Side-chain swaps in a minibinder against a FeoA-like protein

The target was a ferrous iron transporter FeoA-like domain-containing protein: MSGPHEKKGTKMEQGQTMTLRDVPVGERARVKKLSGEGAVKRHIMDMGITKGVEVFVRKVAPLGDPLEVTVRGYELSLRKSEAENVLVERIA

The starting design was a minibinder of 78 residues: MTEKEIERAKRAAAFMRLQIKFGPGEIYKSEEGRKKAREIFRELVKEELGEEGVKLYDKYFEEYKNLPKEEVEKIFLQ

This is the structural model for those sequences.
Amino acid sequence: MSGPHEKKGTKMEQGQTMTLRDVPVGERARVKKLSGEGAVKRHIMDMGITKGVEVFVRKVAPLGDPLEVTVRGYELSLRKSEAENVLVERIA
Amino acid sequence: MTEKEIERAKRAAAFMRLQIKFGPGEIYKSEEGRKKAREIFRELVKEELGEEGVKLYDKYFEEYKNLPKEEVEKIFLQ
């Protein structure tokens, strides 16, 4: 459970594959895959965060938890632990 | 419909009940926003479960209207 894995020296890291937690505020990303298992994965999907969906990161609380995001035109909050299980590609 | 699809319809209805009453975003602070969120989410349910599934979702959504928060949470988290 380290801090940001993209903290420094990540110029070789692909911006296409990362977790939703790592998407900067004000940016959009597209869901590629949910990496969790069981109830966590199910609850993320139940909230509408599914493969192919665009997610916009609206804001992040000062401690990095929770994130407030927009999916499909509605807003919801995600815990850091949930966002870490959402694999995404940045759109721009 | 499979048992998993029926359970999904139940959890979806529970989720939206929790969101329109307790959701943290600006969209949930007005009647217009709540209606919009409900409509968008209902379309998601229809995409996932088809016409039969969304009708079942509608039934549960209405059925859960007056349940205590804790009961709706149990349904969503199952």

The site had two main parts. A target helix presented Arg42, His43, Asp46 and Met47 to the binder's first helix (Arg8, Arg11, Phe15) and C-terminal end (Phe76, Leu77, Gln78). A target loop and strand, running from Arg72 to Ser77, met the binder's Gln19, the loop after its first helix (Pro24, Glu26, Tyr28) and its second helix (Ile40, Phe41, Leu44).

All structures and binding effects described here were computed, not measured in a laboratory. Each mutant was made by swapping residues in the incumbent, the best binder up to that point.

For the mutant combining I40W and F41I, predicted affinity fell far below that of the starting design. In the binder's second helix, Ile40 had rested against target Arg72, Gly73 and Tyr74, and Phe41 against Tyr74. The mutant could not be placed on the target with confidence. Enlarging one side chain while replacing its neighbour's ring with a branched group may have spoiled the fit around Tyr74, but the two effects could not be separated.

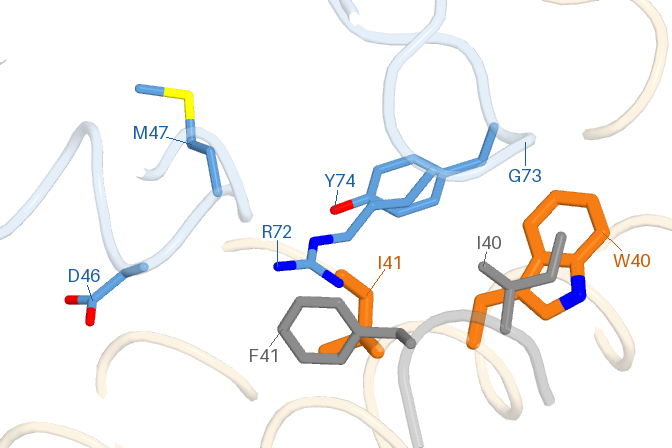
I40W and F41I are shown with target Arg72, Gly73 and Tyr74, with old side chains in gray, new ones in orange and target residues in blue. Only one of the repeated predictions is pictured each time, with dashes for its possible hydrogen bonds; the discussion ignores those that don't recur across predictions.

The model said that I27V with L44Q greatly weakened the interface. Binder loop residue Ile27 had only grazed target Gly73, Tyr74 and Glu75, while Leu44, in the second helix, had leaned on target Arg72. No reliable bound arrangement emerged. Arginine's hydrocarbon stem can pack against leucine, so polar glutamine may have been a poorer partner, though the valine could also have contributed.

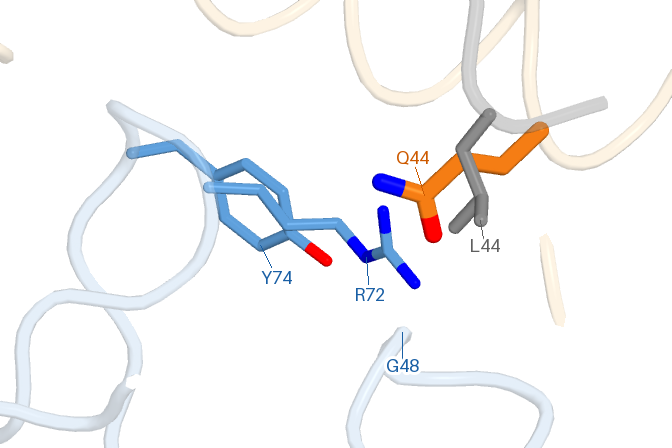
L44Q is shown with target Gly48, Arg72 and Tyr74.

Computed affinity after F15W stood far below the incumbent's. Phe15, in the binder's first helix, had lain against target Met47, a common pairing of an aromatic ring with a sulfur-bearing side chain. With tryptophan, the binder's placement became uncertain. Since tryptophan is also aromatic, its larger size was a likely problem.

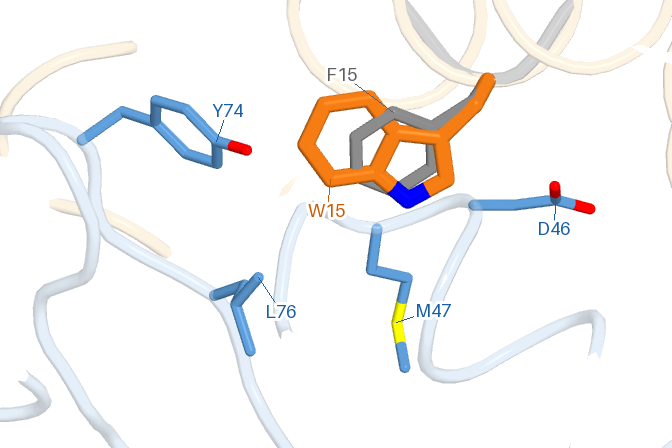
F15W, laid onto the earlier design's pose, is shown with target Asp46, Met47, Tyr74 and Leu76.

Given I27Y, predicted binding dropped sharply. The binder's Ile27 had made only glancing contact with target Gly73, Tyr74 and Glu75, yet the tyrosine mutant gave no dependable complex. Such light contacts did not explain so large a loss, although the loop may have had trouble accommodating a ring there.

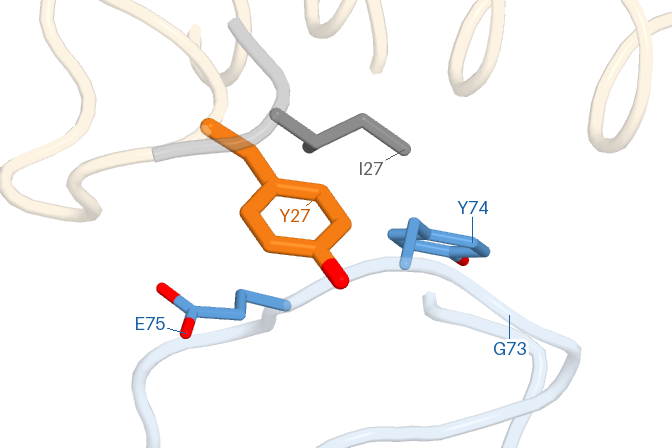
I27Y is shown with target Gly73, Tyr74 and Glu75.

For the mutant carrying F15V and E47G, modelled affinity fell steeply relative to the incumbent. The swaps removed the binder ring that had covered target Met47 and a second-helix glutamate that had just brushed target Arg72. No convincing binding mode remained. Valine may have been too short to reach Met47, and glycine tends to destabilize helices, so either swap could have been responsible.

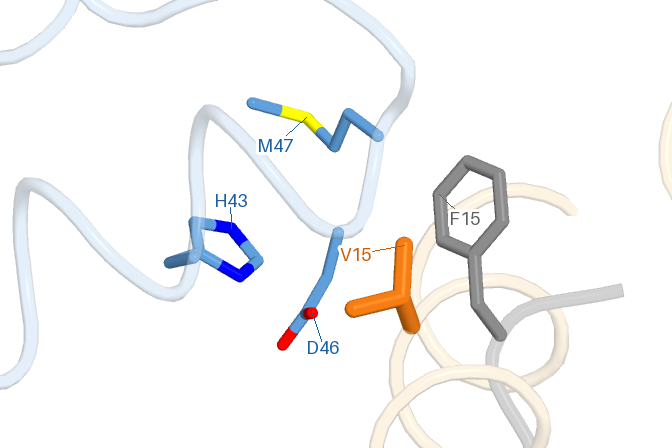
F15V is shown with target His43, Asp46 and Met47.

According to the model, R8M severely weakened the interface. Arg8, in the binder's first helix, had lain against target Asp46 and formed a salt bridge with it. The mutant had no well-defined position on the target. Methionine keeps a long, flexible chain but carries no charge, which suggested that the charge was what mattered.

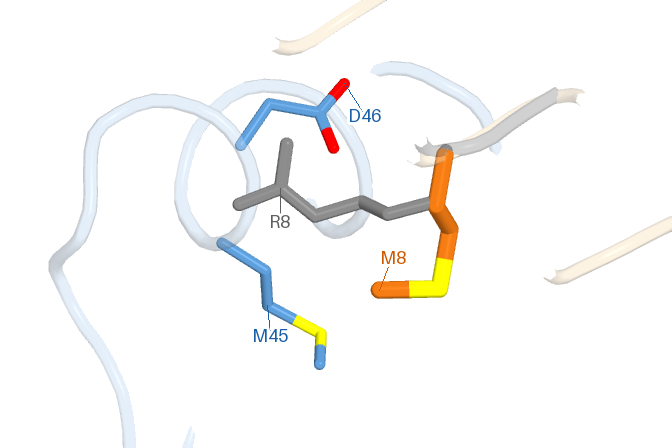
R8M, laid onto the earlier design's pose, is shown with target Met45 and Asp46.

After R11V and F76I, expected affinity stood far below that of the incumbent. Binder Arg11 had formed its own salt bridge with target Asp46, while also touching the like-charged target Arg42. Phe76, in the binder's fourth helix, had rested on target His43 and Asp46. The complex could no longer be modelled with confidence. Both replacements were shorter and branched near the backbone, so either may have failed to reach the target helix.

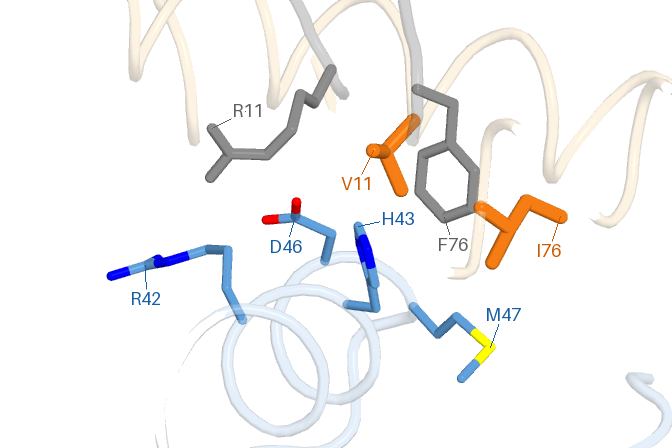
R11V and F76I are shown with target Arg42, His43, Asp46 and Met47.

With E26Y and F76T, computed binding dropped. Binder loop residue Glu26 had hydrogen-bonded through its backbone to target Glu75, and binder Phe76 had covered target His43 and Asp46. The mutant's placement was too uncertain to assign new contacts. A backbone bond needs no particular side chain, which made the lost ring a plausible cause, but this pair of swaps could not establish that.

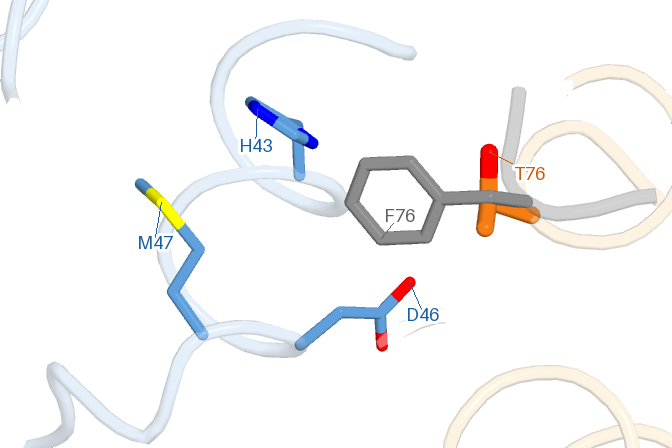
F76T is shown with target His43, Asp46 and Met47.

For the G25F mutant, predicted affinity rose far above that of the starting design, and it became the incumbent. Gly25, in the binder's loop, had scarcely reached target Glu68 and Glu75. Phenylalanine spread across the target's strand residues Glu68, Glu75, Leu76 and Ser77. Elsewhere, binder Phe15 gained contact with target Leu76, and binder Phe76 with target Met47, while the hydrogen bonds from binder Gln19 and Glu26 to target Glu75 were lost. The added packing apparently outweighed those bonds. Even charged and polar residues offer carbon surfaces on which a ring can lie.

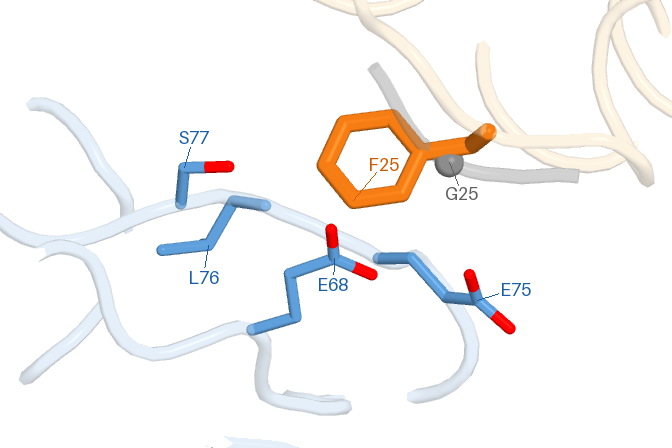
G25F is shown with target Glu68, Glu75, Leu76 and Ser77.

The model said that F76R left the interface much weaker than in the new incumbent. Binder Phe76 had touched target His43, Asp46 and Met47. Arginine kept the packing and backbone hydrogen bond with His43 and added a salt bridge to target Glu82, but gave up Asp46 and Met47. Farther off, binder Phe25 traded target Glu75 for Pro66, and binder Phe15 and Gln19 lost contact with target Tyr74 and Leu76, respectively. The new charge pair seemed a poor substitute for a ring seated against the helix.

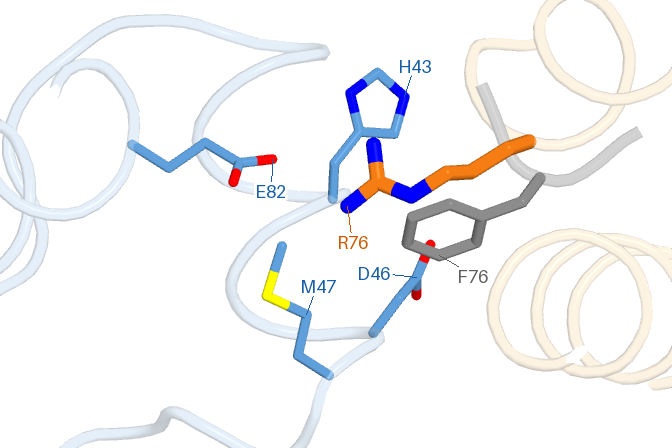
F76R is shown with target His43, Asp46, Met47 and Glu82.

Modelled affinity after A12M and F41M stood above the incumbent's, and both swaps were carried forward alongside G25F. Ala12, in the binder's first helix, had made no consistent contact, whereas methionine reached target Asp46. Binder Met41 lay against target Tyr74, as the phenylalanine had. Contacts between binder Phe15 and target Tyr74, and between binder Phe76 and target Asp46, disappeared. The longer reach of Met12 offered one explanation and the flexibility of Met41 another, but neither swap was tested alone.

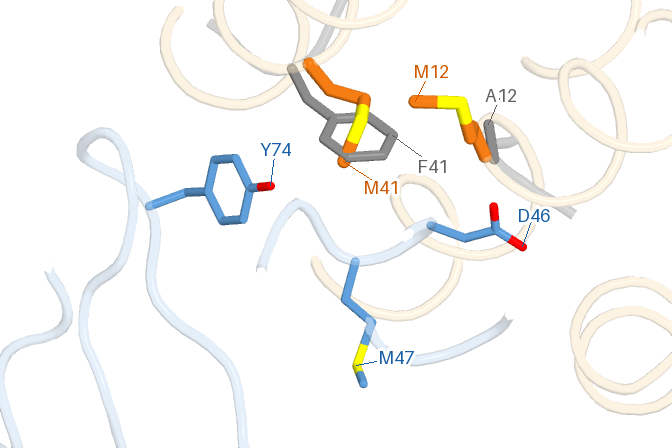
A12M and F41M are shown with target Asp46, Met47 and Tyr74.

Given R11E, predicted binding dropped steeply. Binder Arg11 had sat close to target Arg42, so a negative charge might have been expected to relieve repulsion. However, Arg11 had also formed a salt bridge with target Asp46, and the glutamate mutant found no reliable placement. The pairing with Asp46 probably mattered more, and reversing the charge would have turned that attraction into repulsion.

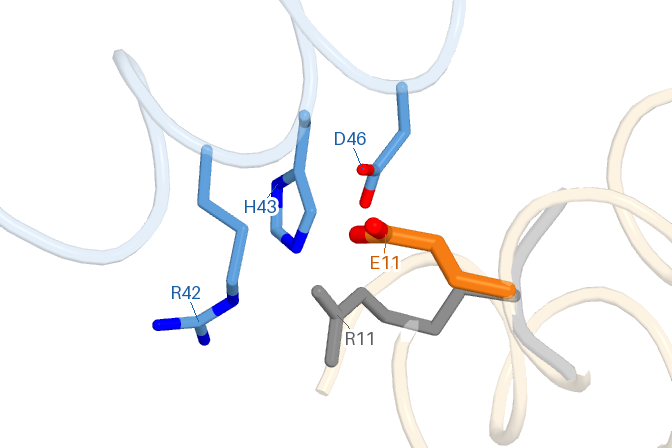
R11E, laid onto the earlier design's pose, is shown with target Arg42, His43 and Asp46.

For the L44Y mutant, computed affinity rose relative to the incumbent, and the swap was kept. Binder Leu44 had leaned on target Arg72. Tyrosine preserved that contact, extended to target Gly48 and hydrogen-bonded to the backbone of target Met45. It probably suited this spot because its ring could do the leucine's packing while its hydroxyl reached a polar partner.

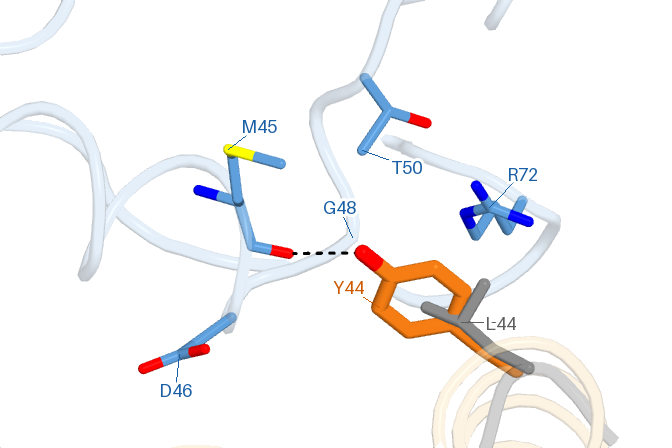
L44Y is shown with target Met45, Gly48 and Arg72.

In the model, I40W on its own greatly weakened the updated incumbent's interface. Tryptophan touched target Arg72, Gly73 and Tyr74, just as binder Ile40 had, and the only contact lost was the packing of binder Tyr28 against target Glu75. That change hardly accounted for the size of the fall. The bulky ring may have fitted the target's loop poorly, which would also agree with the earlier mutant containing I40W.

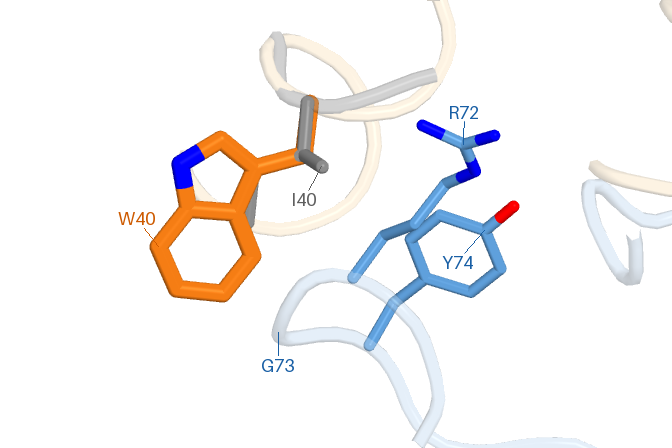
I40W is shown with target Arg72, Gly73 and Tyr74.

Predicted affinity after M12R stood below that of the incumbent. Arginine retained methionine's contact with target Asp46 and added a salt bridge to it, and binder Arg11 gained packing there too. However, binder Arg8 lost its own salt bridge to Asp46, and binder Gln19 lost a hydrogen bond to the backbone of target Ser77. The extra arginine appeared to compete for an aspartate that already had enough partners.

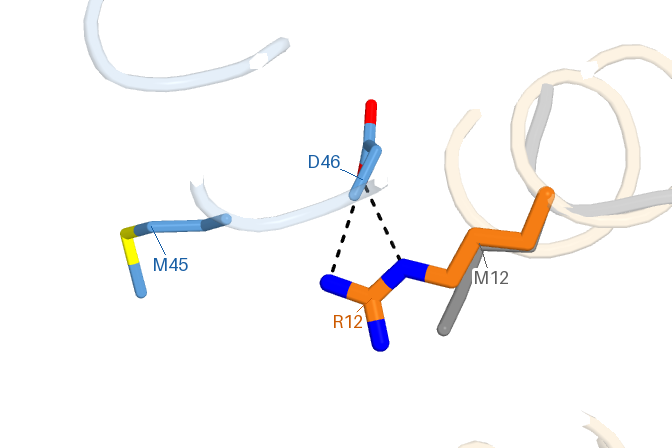
M12R is shown with target Met45 and Asp46.

With E47T, modelled binding stayed about level, and the incumbent was retained. Glu47, in the binder's second helix, had by then formed a salt bridge with target Arg72, whereas threonine made no lasting contact. That bridge seemed to contribute little, as is often true of charge pairs exposed to water.

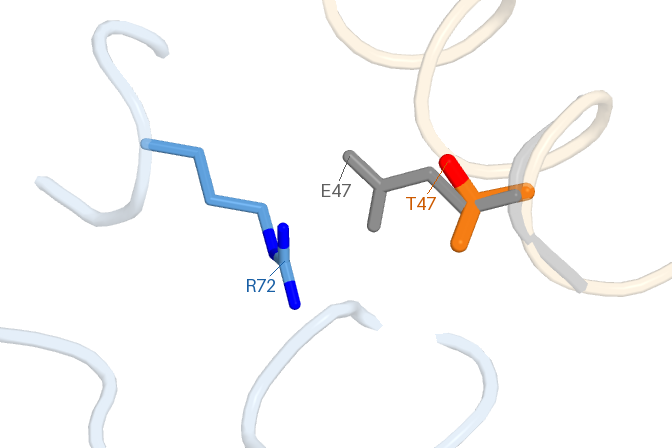
E47T is shown with target Arg72.

The best design overall carried A12M, G25F, F41M and L44Y. Its interface was modelled with confidence, and its predicted binding was far better than that of the starting design.

Its sequence was: MTEKEIERAKRMAAFMRLQIKFGPFEIYKSEEGRKKAREIMREYVKEELGEEGVKLYDKYFEEYKNLPKEEVEKIFLQ

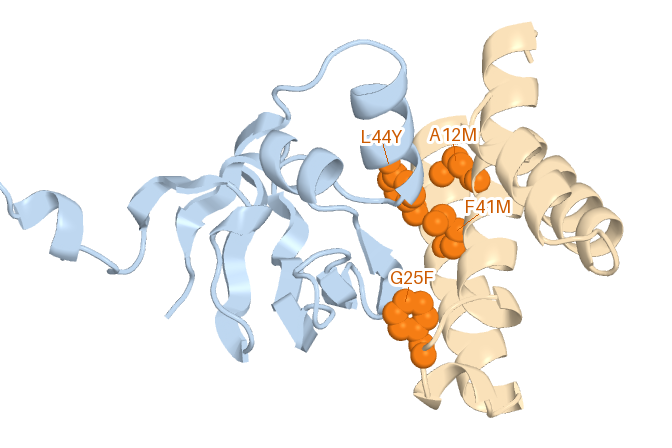
The whole final complex is shown with the target in pale blue, the binder in pale orange and the side chains that differ from the start as orange spheres.

Along the target's helix, the predictions favored binder arginines at positions 8 and 11 to pair with target Asp46, and phenylalanines at 15 and 76 to cover target Met47, Leu76 and His43. Along the target's strands and loops, they favored phenylalanine at binder position 25, compact isoleucine at 40 against target Arg72 to Tyr74, and tyrosine at 44 to combine packing with a hydrogen bond to the target's backbone. Methionines at binder positions 12 and 41 were favored as a pair, while position 47 accepted either glutamate or threonine.

The predictions argued against removing the binder's charge at 8, reversing it at 11, crowding another arginine in at 12 or trading the ring at 76 for a charge. They also disfavored tryptophan at 15 or 40 and tyrosine at 27. In general, they rewarded a larger side chain where it reached additional target surface and left the salt bridges to target Asp46 in place.